Researcher: The target is a bacterial cupin domain-containing protein, and the site is a patch made mostly of loops and strands. The binder is an antibody Fv.

Target: MSEAVFFPDSALELEEIEPGKVSRKIRAHGGGLMAVEVFFKAGAIGYEHRHVHEQVCYCLEGEFVFTVEGESTTLRAGDSVFIKSSVLHGATCVVEGRLLDIFTPQREDFLKA

Starting design: VH: QVQLVQSGAEVKKPGASVKVSCKASGYTFTLYLMNWMRQAPGQGLEWMGWIAYLRLRITYADKFQGRVTFTLDTSISTAYMELSRLRSDDTAVYYCARDGVLGGVDVLDYWGQGTLVTVSS VL: DVVMTQSPLSLPVTLGQPASISCRSSQSLVLKDGVSALHWYLQKPGQSPQLLIYLVSRRYSGVPDRFSGSGSGTDFTLKISRVEAEDVGVYYCMQLNRSPATFGQGTKLEIK

Modelled complex:
Amino acid sequence: MSEAVFFPDSALELEEIEPGKVSRKIRAHGGGLMAVEVFFKAGAIGYEHRHVHEQVCYCLEGEFVFTVEGESTTLRAGDSVFIKSSVLHGATCVVEGRLLDIFTPQREDFLKA
Amino acid sequence: QVQLVQSGAEVKKPGASVKVSCKASGYTFTLYLMNWMRQAPGQGLEWMGWIAYLRLRITYADKFQGRVTFTLDTSISTAYMELSRLRSDDTAVYYCARDGVLGGVDVLDYWGQGTLVTVSS
Amino acid sequence: DVVMTQSPLSLPVTLGQPASISCRSSQSLVLKDGVSALHWYLQKPGQSPQLLIYLVSRRYSGVPDRFSGSGSGTDFTLKISRVEAEDVGVYYCMQLNRSPATFGQGTKLEIK
């Protein structure tokens, strides 16, 4: 299958993850990389979990309390966090906003069959 | 269809080692953590730890630290658990289980059929 | 370690009647918005455990709606509205969010 290299916003699908609280849009993906924009209402929770994928999370907008391996800090626009493979992490949205999640390898579980 | 198929039953003497295999199919093997549990006869389930392919990250439950080794062979999508210096109280059914993410949290969503390991003189 | 305590350990039930299983954790399983990370498994005779309920109350794919879960914090309940023959087995509550992952002792459900 051909792999797209251009991902204009108008072609991207917004997927509700938790109705009224959390949604996401796969901004781009290819090879070993995936970039996902996640939209949070204030008070919404990205529950603590772990995955094999390494991740950088960059705060585009808003304010989040991010927890990695039990240590918490506040992320605001421009702040980022690196998440090692398979460590427990999660986030709480304090001020409505957006996170950009970059994964390697791709989160194949986010792709439709 | 996601499936985990484990190696067959084994009988061992105290002091020996056992290596149980868990062959995965129906999903991308390297993208999910693999957990190991055991269940002694007539008893409940006990978690032994997990292994992840990327950067080869491993956690062993404290009880088994120093006696258990988890490995992967990605060419055949197979996970291994090796338990050394076996004792009679290591007699149990050993399970592998895939660590999925459901509802945003870790859940053991698929299990192997189990491997009975009997340790007797 | 989070200790998971189930009650009862043995549950004989008449076919068609309700059943209720309790699970108590030694520490709160609450995630940051009040959702608890508590899961239920069924191990049918001669089989490996299978996922039944995750996150307290969410039925896994293919699980009949006669199974329901409730609770929060440290106290959780699994209910079967009308027990059928295929429900025989051992039920486990489980948490994986705190290391080490831990299971309840199991509740053996059987038809009397």

Modeller: All structures and binding outcomes here are predictions, with no experimental measurements behind them. Numbering runs sequentially along each chain, without an antibody scheme. The site centres on the target loop from Tyr47 to His53, with Ser85 and Glu108 also in reach. Binder residues carry a VH or VL label, and each mutant is compared with the parent, the best design so far.

Researcher: Does VH p.Asp106Ser weaken or strengthen the grip on the target?

Modeller: Neither; the predicted grip is essentially unchanged, so the parent stays. In CDR-H3, serine keeps aspartate's hydrogen bond to the target's Arg50 backbone, but gives up the salt bridge to that arginine and the packing against His49. VH Val105 also leaves target Tyr47. Meanwhile VH Asp99 pairs with Arg50 and VL Leu96 rests against it, which may compensate.

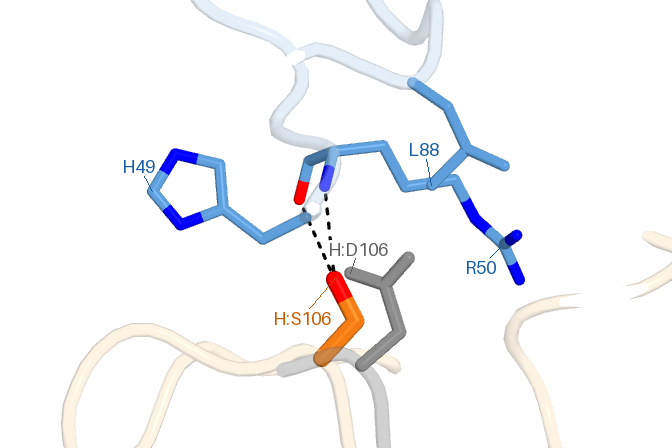
VH p.Asp106Ser, with the old side chain gray, the new one orange, and target His49, Arg50 and Leu88 blue. Only one of the repeated predictions is pictured each time, with dashes for its possible hydrogen bonds; some don't hold up in repeat predictions, and the text doesn't count them.

Researcher: Is binding worse or better with VL p.Leu31Asp + p.Asp33Asn?

Modeller: Far better, as predicted, and this becomes the parent. Both CDR-L1 positions lose contact with target Tyr47. VL Asp31 now lies against target Glu48 despite their like charges. VL Asn33 still touches target Ile45, hydrogen-bonds to Thr92, and removes a negative charge near Glu18. That relief and the new bond may help, but neither replacement can be credited alone.

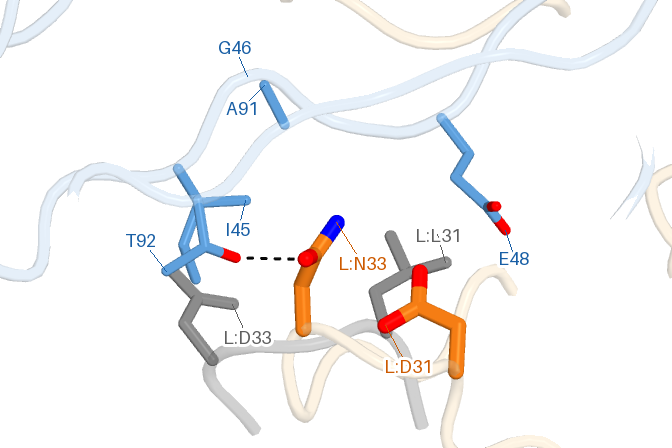
VL p.Leu31Asp + p.Asp33Asn near target Ile45, Glu48 and Thr92, with the old binder laid onto the new pose.

Researcher: Does the mutant with VH p.Leu54Ile + p.Arg55Asp and VL p.Val35Asn + p.Asn97Phe retain less affinity than the parent?

Modeller: Yes, far less is predicted. In the parent's CDR-H2, VH Leu54 touches target Val52, Glu54 and Ser85, and VH Arg55 forms a salt bridge with Glu54. VL Val35 covers target Ile45 and Tyr47, while VL Asn97 meets target Arg50 and Leu88. The mutant cannot be placed reliably, so its contacts are unknown. An acid facing Glu54 is one plausible cause among several.

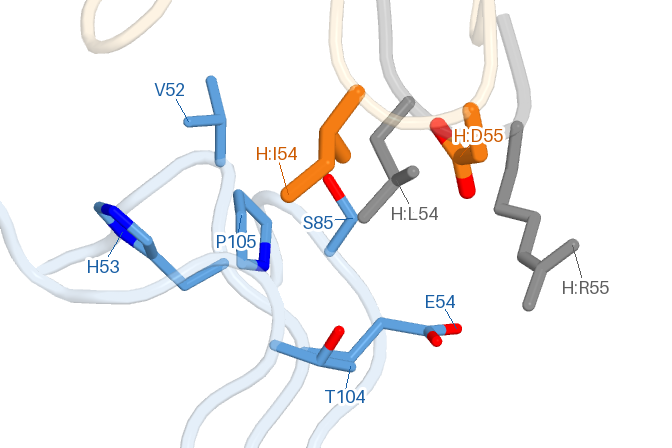
VH p.Leu54Ile + p.Arg55Asp with target Val52, Glu54 and Ser85.

Researcher: Does VH p.Tyr32Phe weaken or strengthen the grip?

Modeller: It weakens the predicted grip. This CDR-H1 tyrosine only grazes target Val52 and Asp109; without its hydroxyl, the ring grazes Val52 alone. Such faint contacts do not really explain the loss.

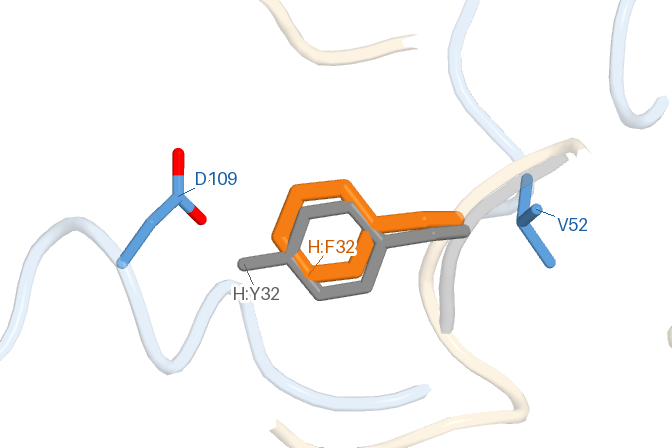
VH p.Tyr32Phe with target Val52 and Asp109.

Researcher: Is binding worse or better with VL p.Lys32Ser + p.Asn97Phe?

Modeller: Far worse in the prediction. VL Lys32 hydrogen-bonds to the target's Gly70 backbone, whereas serine bonds to Glu48 and Thr67. In CDR-L3, VL Phe97 keeps the contact with target Leu88 but loses the backbone hydrogen bond to Arg50. The new bonds apparently cannot offset the cost. Both mutants carrying VL Phe97 fare badly, though neither isolates it.

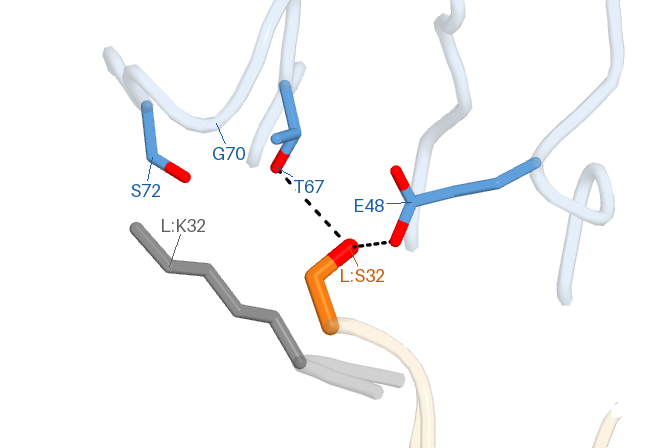
VL p.Lys32Ser with target Glu48, Thr67 and Gly70.

Researcher: Does VL p.Asp31Phe retain less affinity than the parent?

Modeller: Yes, it is predicted to retain less. The ring lies against target Tyr47 and Glu48 and removes the like-charge pairing, but VL Asn33 loses its hydrogen bond to target Thr92. Bulk here may disturb the rest of CDR-L1.

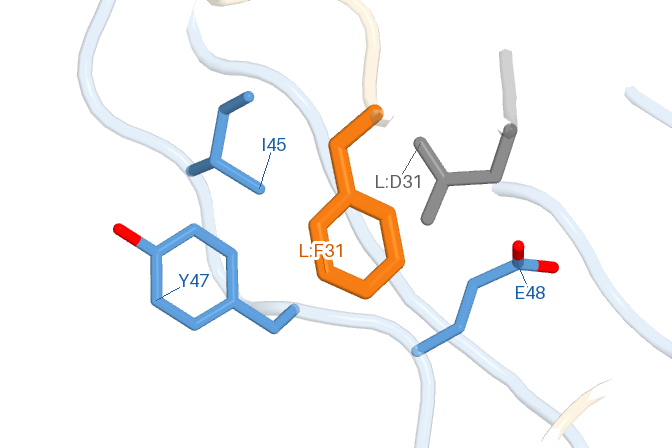
VL p.Asp31Phe with target Ile45, Tyr47 and Glu48.

Researcher: On the current parent, does VH p.Asp106Ser weaken or strengthen the grip?

Modeller: It strengthens the modelled grip and is carried forward. Again serine bonds to the target's Arg50 backbone, VH Asp99 takes over the salt bridge, and VL Leu96 leans on the arginine. This time serine also stays against target His49, and VL Arg58 reaches target Tyr47, although VL Asn97 loses its bond to Arg50. The altered CDR-L1 seems to change what this replacement is worth.

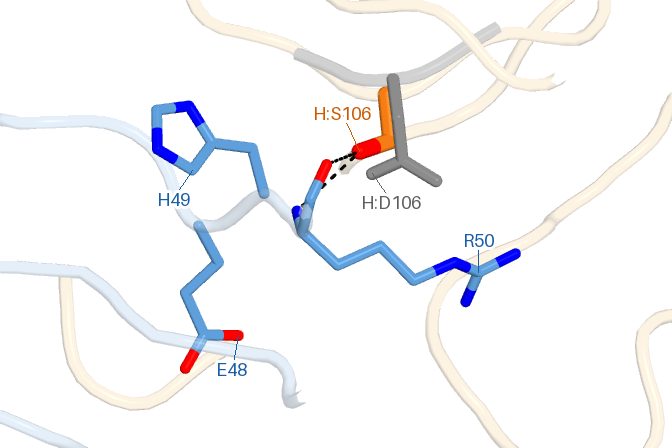
VH p.Asp106Ser with target Glu48, His49 and Arg50.

Researcher: Is binding worse or better with VH p.Arg57Tyr + p.Val105Leu?

Modeller: Predicted binding is far worse. In the parent, VH Arg57 hydrogen-bonds to the target's Ser85 backbone and VH Val105 sits against target Tyr47. No trustworthy arrangement emerges for the mutant. A rigid ring or the larger leucine might fit poorly, but their effects cannot be separated.

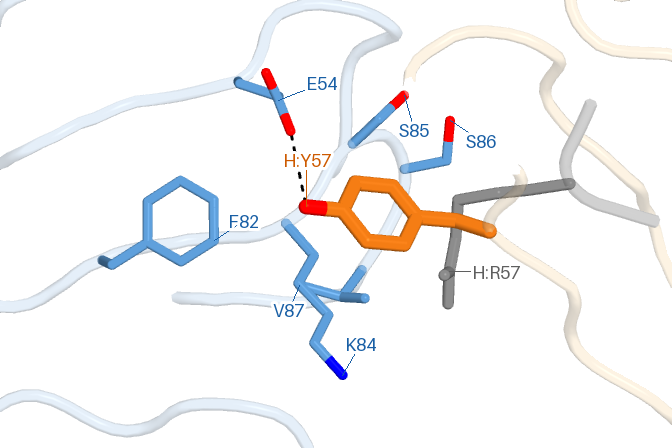
VH p.Arg57Tyr with target Lys84, Ser85 and Ser86.

Researcher: Does VH p.Asp99Gly retain less affinity than the parent?

Modeller: Yes, far less is expected, and the mutant's placement is uncertain. Glycine cannot make this CDR-H3 aspartate's salt bridge with target Arg50, and its flexibility may also loosen the loop.

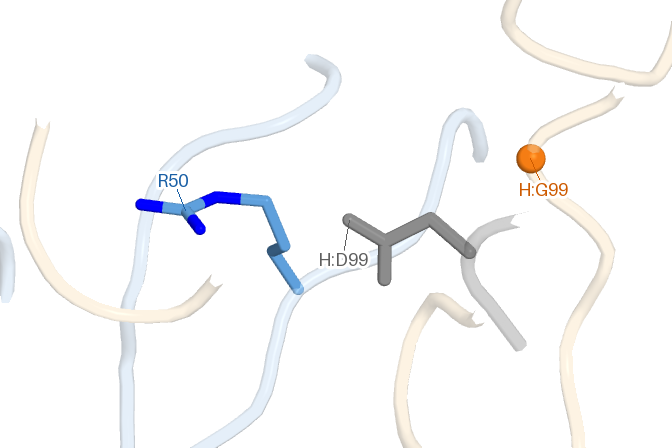
VH p.Asp99Gly with target Arg50.

Researcher: Does VL p.Asp31Arg weaken or strengthen the grip?

Modeller: It greatly weakens the computed grip. Arginine might seem a natural partner for target Glu48, yet it finds no lasting contact where aspartate had one. VL Asn33 also loses target Ile45 and Thr92. Fit appears to matter more than complementary charge here.

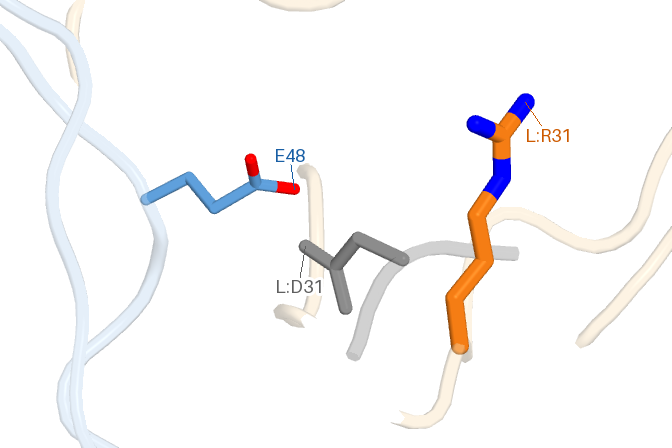
VL p.Asp31Arg with target Glu48.

Researcher: Is binding worse or better with VH p.Tyr32Asn + p.Arg57Leu?

Modeller: Worse, by prediction. VH Asn32 brushes target Val52 but no longer Asp109. VH Leu57 still touches target Ser85, but its side chain cannot donate arginine's hydrogen bond. Target Arg50 also loses its salt bridge with VH Asp99 and its packing with VL Leu96. Either replacement could be responsible.

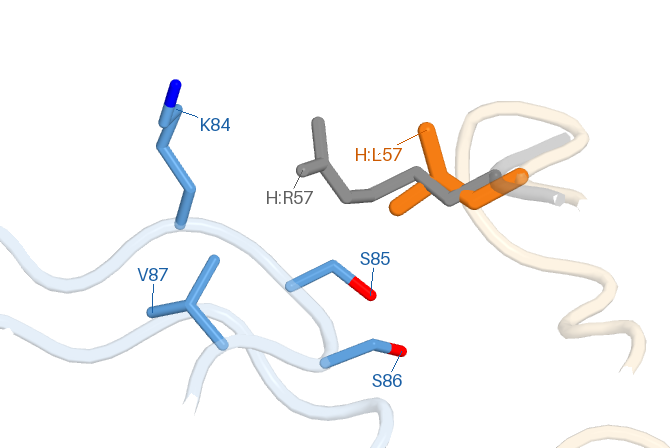
VH p.Arg57Leu with target Lys84, Ser85 and Ser86.

Researcher: Does VH p.Val101Ser + VL p.Leu96Gln retain less affinity than the parent?

Modeller: Yes, its predicted affinity is far lower. VH Val101 rests on target His49, while serine merely skims Arg107 and Asp109. VL Leu96 holds target Arg50 through packing and a backbone hydrogen bond, while glutamine makes no stable contact. The VH Asp99 salt bridge goes too. Making both positions polar probably removes support around the target's central loop.

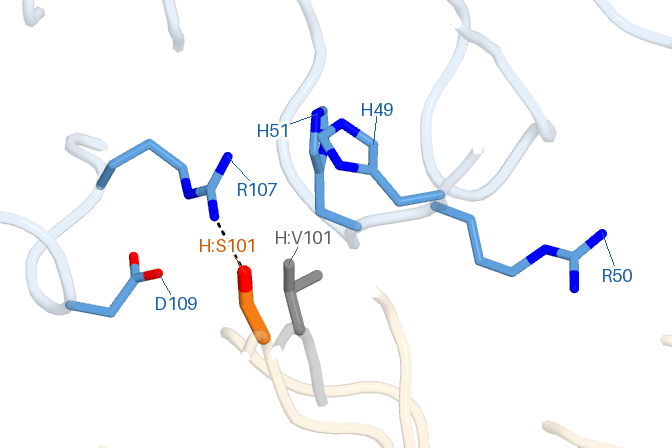
VH p.Val101Ser with target His49, Arg107 and Asp109.

Researcher: Do VH p.Leu31Ile + p.Gly103Lys + p.Ser106Asn and VL p.Asn33Leu together weaken or strengthen the grip?

Modeller: They strengthen the predicted grip, and this becomes the parent. VL Leu33 gives up the hydrogen bond to target Thr92 but extends its packing from Ile45 to Tyr47, Glu48, Gly90 and Ala91. VH Ile31 keeps target Glu108 and trades Pro105 for His53. VH Asn106 preserves serine's contacts, and VH Lys103 only brushes target Ile17, Glu18 and Tyr47. Broader nonpolar packing could explain the gain, though no replacement is isolated. The VH Asp99 salt bridge disappears, so it seems dispensable in this setting.

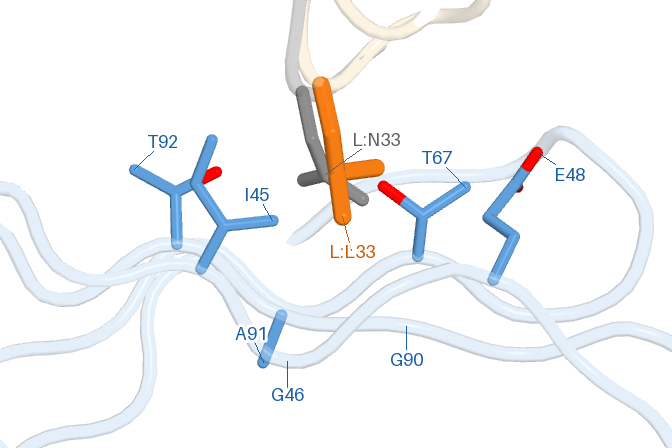
VL p.Asn33Leu with target Ile45, Glu48, Gly90, Ala91 and Thr92.

Researcher: Is binding worse or better with VL p.Asp31Glu?

Modeller: It is predicted to be worse. Glutamate keeps the like charge near target Glu48 but loses aspartate's packing there, perhaps because the longer side chain fits less well.

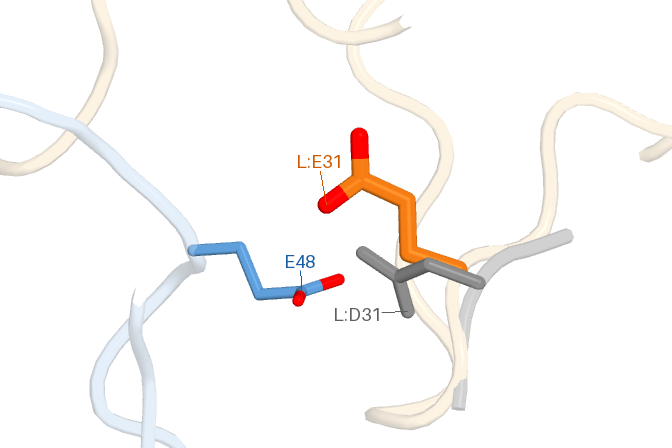
VL p.Asp31Glu with target Glu48.

Researcher: Which design is best overall?

Modeller: The one carrying VH p.Leu31Ile + p.Gly103Lys + p.Asp106Asn and VL p.Leu31Asp + p.Asp33Leu relative to the start. It is predicted to bind far better than the starting design, with a confidently modelled interface.

Its sequence: VH: QVQLVQSGAEVKKPGASVKVSCKASGYTFTIYLMNWMRQAPGQGLEWMGWIAYLRLRITYADKFQGRVTFTLDTSISTAYMELSRLRSDDTAVYYCARDGVLKGVNVLDYWGQGTLVTVSS VL: DVVMTQSPLSLPVTLGQPASISCRSSQSLVDKLGVSALHWYLQKPGQSPQLLIYLVSRRYSGVPDRFSGSGSGTDFTLKISRVEAEDVGVYYCMQLNRSPATFGQGTKLEIK

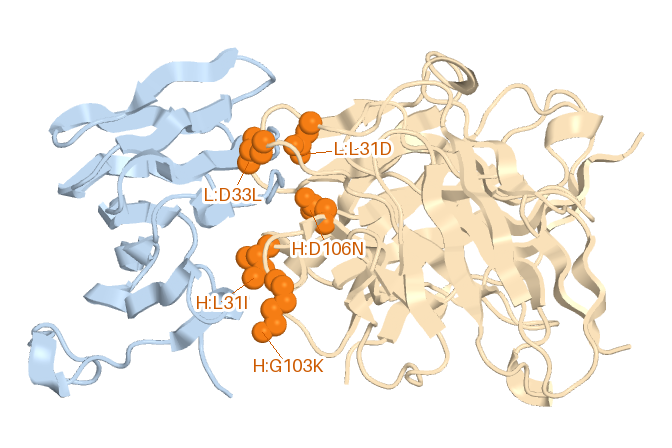
The whole final complex, with the target pale blue, the binder pale orange, and side chains that differ from the start as orange spheres.

Researcher: What does this target want from a binder?

Modeller: The predictions favor close cover of its Tyr47 to His53 loop: nonpolar side chains at VH Val101, VH Val105 and VL Leu96, and a neutral polar residue at VH position 106 bonding to the target's Arg50 backbone. In CDR-L1 they favor short aspartate at position 31 and an uncharged residue at 33, with leucine against target Ile45 in the best design. In CDR-H2 they favor keeping VH Arg55 opposite target Glu54 and VH Arg57 at target Ser85. Many of these preferences rest on combined replacements.

They argue against phenylalanine, arginine or glutamate at VL position 31, glycine at VH position 99 and phenylalanine at VH position 32. With less certainty, they also disfavor phenylalanine at VL position 97.